The target was a bacterial phosphoesterase.

Target sequence: MKIGVLSDTHLHSLDAGSKLASKLLNGPFTDVDVILHAGDCVFTDLENCFYPIPWYGVRGNMDVGQATLPVSRVLDLGGKKIGMIHGWGSGCDIETHVLDYFADCHLDVLIFGHSHRPVCRQLNNMLLLNPGSPTDRRSAPYHTVALLNIESDAVTAEIIRIDNRVTSKHYEKG

Starting binder sequence: SERREYLEKLLALLIEYFNHFRRLHIKAVHRYVVEGDHSKESLRKVEKFGAFVVKLAERIAEVIRQLQ

All structures and outcomes here were computed rather than measured, with each verdict on binding resting on the interface of a predicted complex.

The first design carried p.Leu10Phe, in the binder's first helix, where leucine had only grazed the target's Leu14 and Asn48. The swap was predicted to worsen binding greatly, and the starting binder remained the current lead. The variant could not be placed on the target with confidence. A rigid ring may have been too bulky for this spot, although no dependable contacts were available to show it.

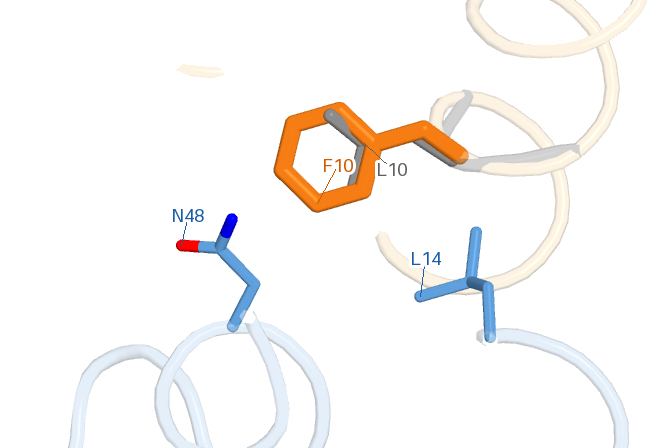
The p.Leu10Phe variant laid onto the earlier pose beside target Leu14 and Asn48, with the old side chain gray, the new one orange and target residues blue. Throughout, dashed lines are the polar contacts of just the one model drawn; the text counts only contacts that most of the models share.

Farther along that helix, p.His20Phe replaced a histidine that brushed the target's Leu25 and Asn26. Predicted binding was severely impaired, and the swap was dropped. No reliable pose emerged, so contacts could not explain why this binder accommodated the ring so poorly.

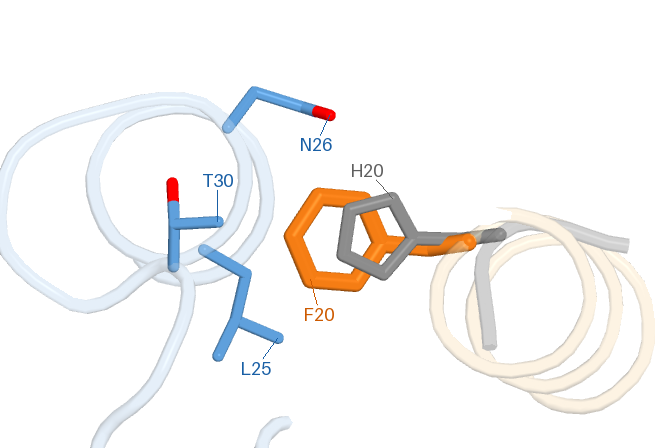
The p.His20Phe variant laid onto the earlier pose, with target Leu25, Asn26 and Thr30.

In the second helix, p.Arg59Phe changed an arginine that rested against the target's Tyr51. This design fell far short of the current lead in predicted binding and was discarded. Phenylalanine can in principle stack with tyrosine, but the binder's position became uncertain and the cause stayed unclear.

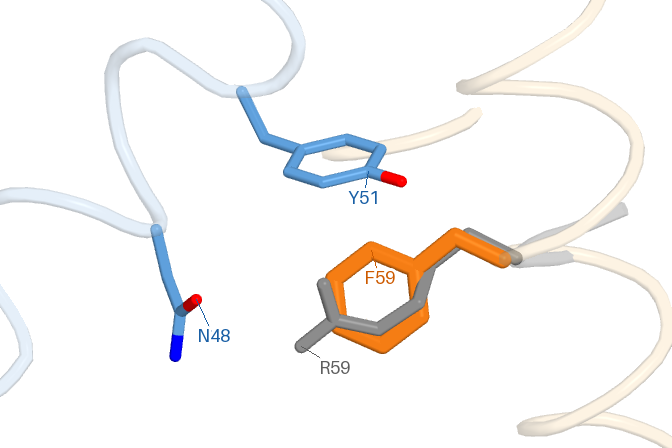
The p.Arg59Phe variant laid onto the earlier pose, with target Asn48 and Tyr51.

The swap p.Arg44Glu reversed the charge of a second-helix residue that formed a salt bridge with the target's Asp33. The modelled complex stayed about as strong as before, and the current lead stood. Glu44 made no lasting contact with the target. The bridge was apparently dispensable, perhaps because the binder's Lys48 also paired with Asp33.

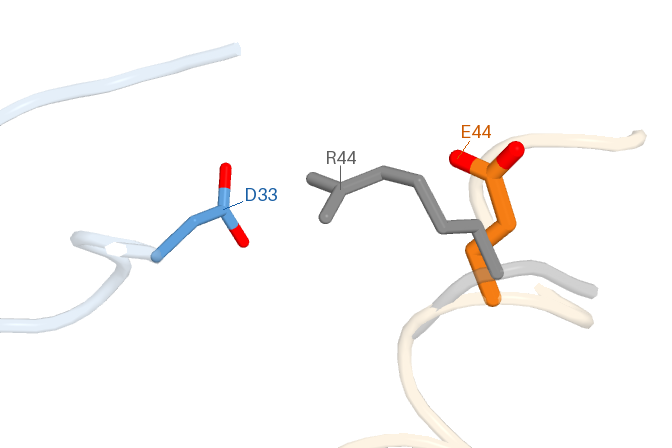
The p.Arg44Glu swap beside target Asp33.

Next came p.Phe52Pro, in the second helix, where the binder's phenylalanine lay across the target's Pro52, Ile53 and Pro54. Binding was predicted to suffer heavily, and the design was set aside. It yielded no trustworthy pose. Proline both removed a broad nonpolar surface and introduced a residue that disrupts helices, and either could have accounted for the loss.

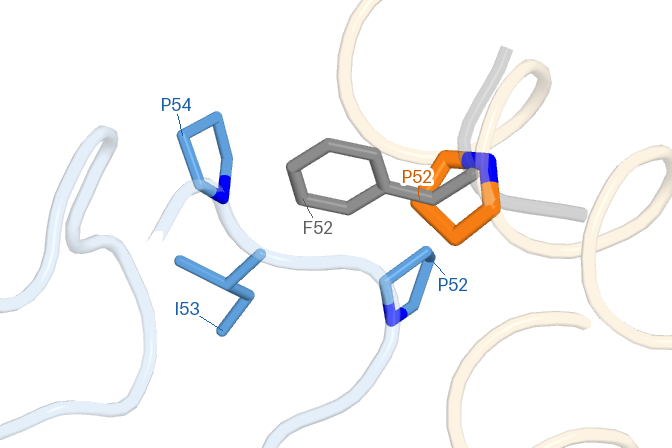
The p.Phe52Pro swap with target Pro52, Ile53 and Pro54.

With p.His20Val, a small branched side chain replaced the histidine that skimmed the target's Leu25 and Asn26. Predicted binding dropped steeply, so histidine stayed. Again the complex could not be modelled confidently. Valine's short reach and modest helix propensity were possible causes.

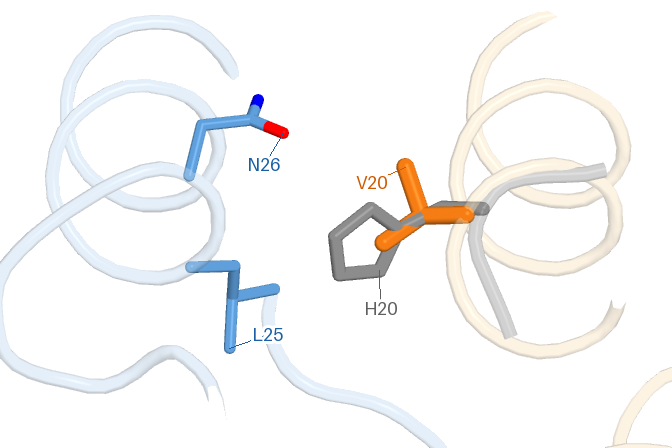
The p.His20Val variant laid onto the earlier pose, with target Leu25 and Asn26.

The swap p.Leu56Val shortened a second-helix side chain that packed against the target's Tyr51 and Pro52. The design roughly matched the current lead in predicted binding and was not adopted. Valine reached the same residues, although the binder's Tyr6 lost its hydrogen bond to the target's Asn48. A smaller nonpolar group evidently sufficed to cover this patch.

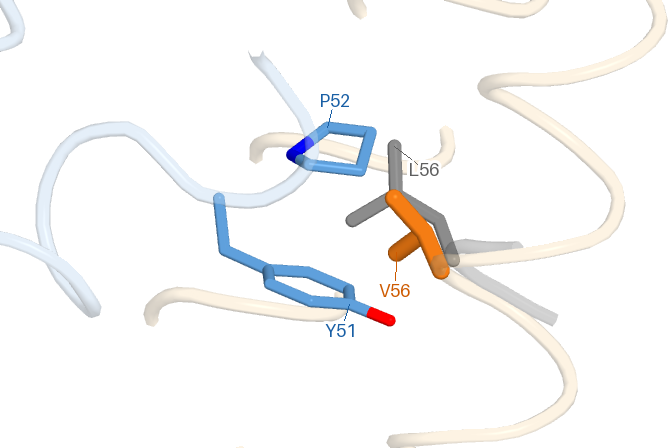
The p.Leu56Val swap with target Tyr51 and Pro52.

In p.Lys48Arg, the outgoing second-helix lysine had packed and formed a salt bridge with the target's Asp33, while hydrogen bonding to the backbone of Asp31. The swap weakened the modelled complex and was not kept. Arginine preserved the Asp33 interactions but lost the backbone bond. Packing also shifted along the binder's first helix: Tyr6 and Leu10 gained contacts, while Lys9, Tyr17 and Phe21 lost some. Lysine's compact ammonium group probably fitted this acidic loop better than a broad guanidinium group of the same charge.

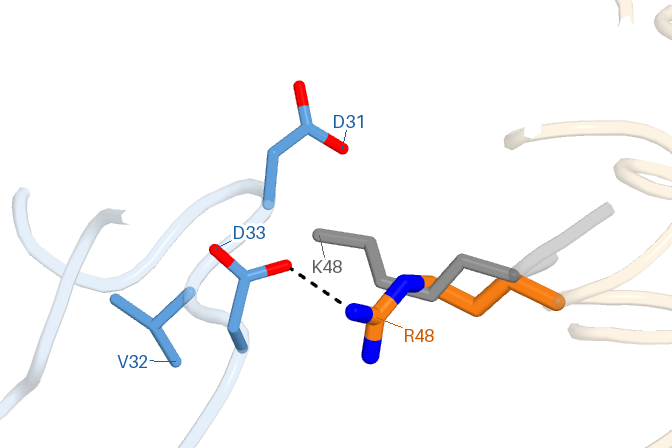
The p.Lys48Arg swap with target Asp31, Val32 and Asp33.

Another design, p.His20Met, put a flexible nonpolar chain in place of the histidine at the fringe of the target's Leu25 and Asn26. It was predicted to improve binding and became the current lead. Methionine packed against Leu25, turning a glancing touch into a hydrophobic contact. Its length and pliability may have let it settle there where valine and phenylalanine had not.

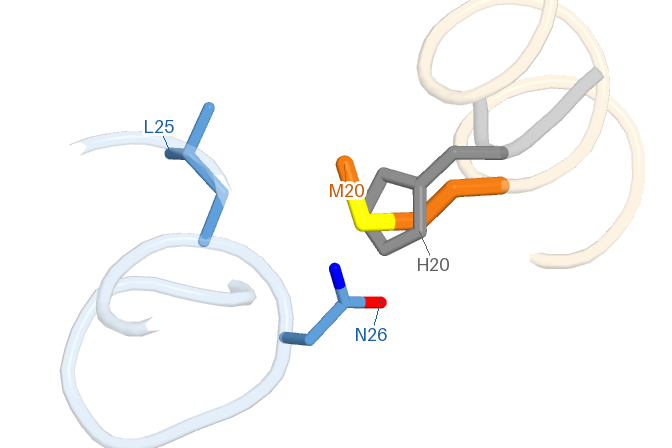
The p.His20Met swap with target Leu25 and Asn26.

On that background, p.Tyr17Arg replaced a first-helix tyrosine that packed on the target's Leu25 and Cys49 and hydrogen bonded to the Cys49 backbone. Predicted binding improved, and this design, with Arg17 and Met20, became the current lead. Arginine kept the Leu25 packing and the backbone bond, gave up the packing on Cys49, and added a hydrogen bond to the target's Ser22. The binder's Arg59 also gained one to the target's Asn48. The site seemed to suit a long hydrocarbon stem ending in several hydrogen-bond donors.

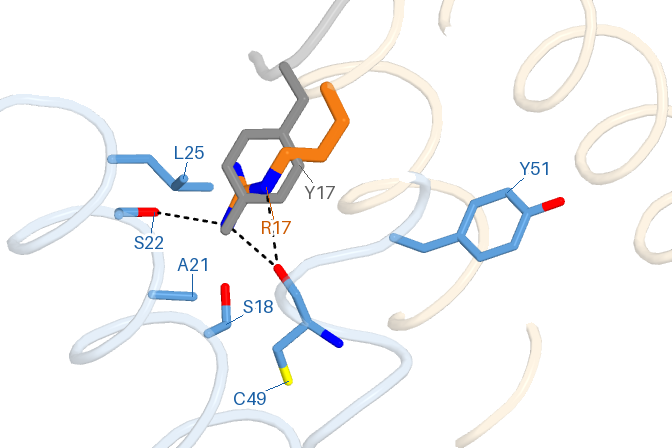
The p.Tyr17Arg swap with target Ser18, Ala21, Ser22, Leu25, Cys49 and Tyr51.

The swap p.Lys55Val altered a second-helix lysine that, in the current lead, lay against the target's Tyr51 and Pro52. The design was predicted to bind about equally well, and lysine was retained. Valine packed on the same residues, and the binder's Tyr6 regained its hydrogen bond to the target's Asn48. Lysine had probably contributed through its hydrocarbon portion more than its charge.

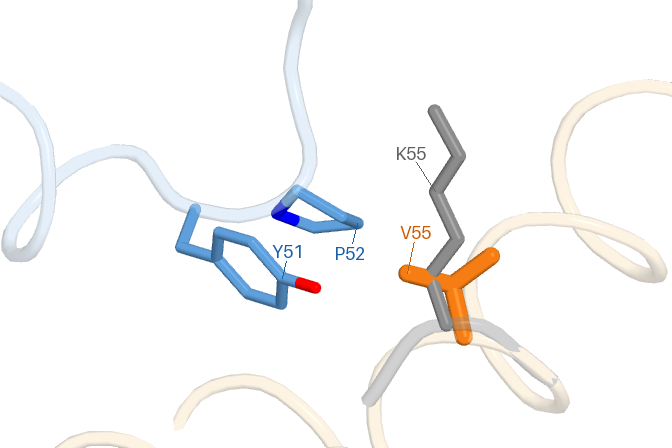
The p.Lys55Val swap with target Tyr51 and Pro52.

The next design, p.Arg17Glu, placed an acid where arginine had packed on the target's Leu25 and bonded to Ser22 and the Cys49 backbone. The modelled complex weakened sharply, and Arg17 stayed. Glutamate only grazed the target's Ala21, Leu25, Cys49, Phe50 and Tyr51. The binder's Leu24 gained packing on Thr30, but its Phe21 and Phe52 slipped off the target's Pro52 and Pro54, respectively. Unlike tyrosine or arginine, a carboxylate cannot donate a hydrogen bond to a backbone carbonyl, which likely left this position unanchored.

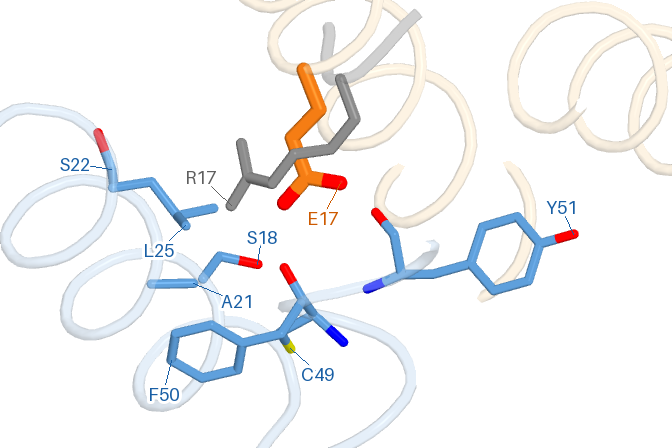
The p.Arg17Glu swap with target Ser18, Ala21, Ser22, Leu25, Cys49, Phe50 and Tyr51.

The swap p.His25Phe changed a first-helix residue that had no persistent contact with the target. It tended to leave predicted binding alone and was not carried forward. Phenylalanine made no steady contact either, so the added hydrophobic surface presumably had nothing on the target to cover.

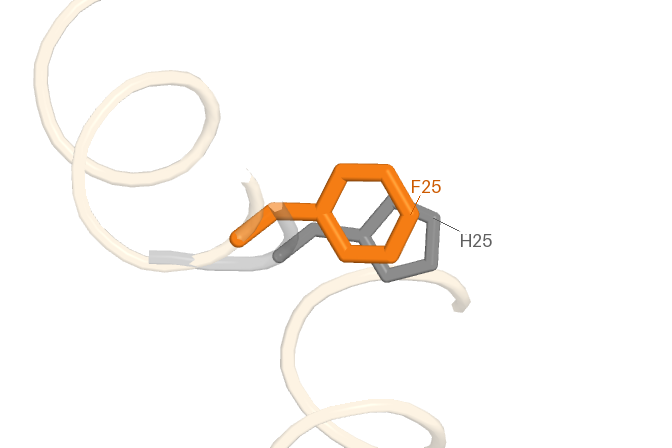
The p.His25Phe swap, with no target residue near enough to be drawn.

With p.Arg59Trp, an indole ring replaced the arginine that now packed on the target's Tyr51 and hydrogen bonded to Asn48. Predicted binding hardly moved, and the current lead was unchanged. Tryptophan packed against both residues, perhaps making up for the lost hydrogen bond. An aromatic ring was therefore tolerated here, although the earlier phenylalanine had been tried in a different background and could not be compared directly.

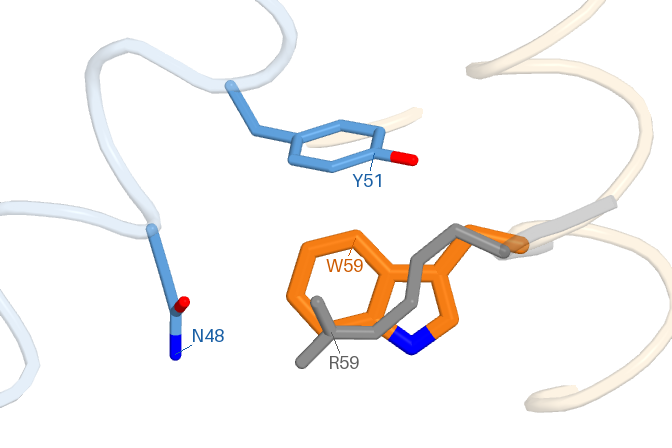
The p.Arg59Trp swap with target Asn48 and Tyr51.

The swap p.Met20Phe exchanged the methionine packed against the target's Leu25 for a rigid ring. This design was predicted to outbind the current lead and took its place. Phenylalanine kept the Leu25 contact. Elsewhere, the binder's Tyr6 bonded to Asn48, its Leu24 packed on Thr30, and its Leu13 shifted from the target's Ser18 to Leu14. The earlier Phe20 design, which had fared so poorly, differed only in having tyrosine at position 17. The two positions lay about a helical turn apart and both reached Leu25, so neighbouring rings may have crowded each other where a flexible arginine left room.

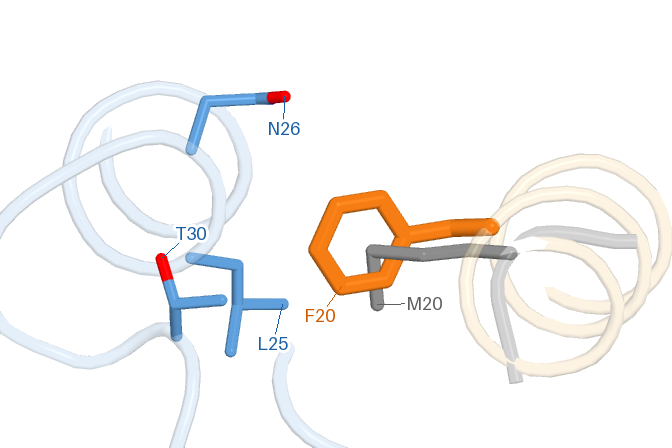
The p.Met20Phe swap with target Leu25, Asn26 and Thr30.

That design, p.Tyr17Arg/p.His20Phe relative to the start, was the best overall. Its interface was modelled with confidence, and it was predicted to bind far better than the starting binder.

Final binder sequence: SERREYLEKLLALLIERFNFFRRLHIKAVHRYVVEGDHSKESLRKVEKFGAFVVKLAERIAEVIRQLQ

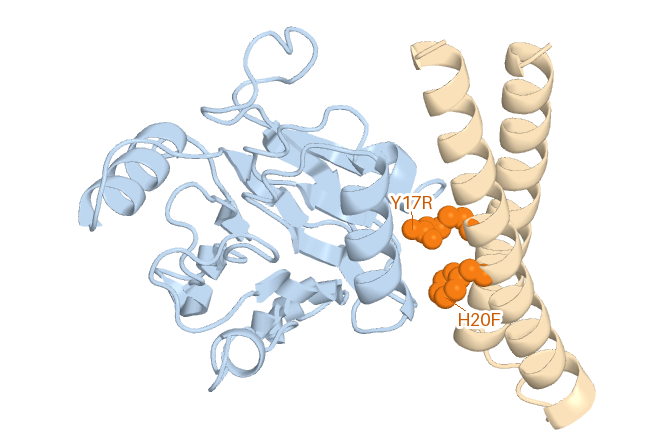
The whole final complex, with the target pale blue, the binder pale orange and the side chains that differ from the start as orange spheres.

On the binder's first helix, the predictions favored a long hydrogen-bond donor at position 17, best of all arginine, reaching the target's Ser22 and Cys49 backbone. Beside it they favored a sizeable nonpolar group at position 20 against Leu25: methionine served with either tyrosine or arginine at 17, and phenylalanine did better still, but only with arginine.

The target's stretch from Tyr51 to Pro54 was covered by the binder's Phe21 and Phe52, together with positions 55 and 56, where valine's nonpolar surface was enough. Position 59 accepted arginine or tryptophan. At the acidic loop bearing Asp31 and Asp33, the predictions preferred lysine to arginine at binder position 48, while the charge at 44 mattered little. The binder's Tyr6, Lys9, Leu13, Phe21, Leu24 and Lys45 also made contacts but were never varied, so their preferences remained unknown.

The predictions argued against an acid at 17, proline at 52, and phenylalanine at 20 next to Tyr17. They also disfavored valine at 20 and phenylalanine at 10 or 59, though each was tried only in the starting binder, and position 20 showed how far a neighbour could change a residue's worth.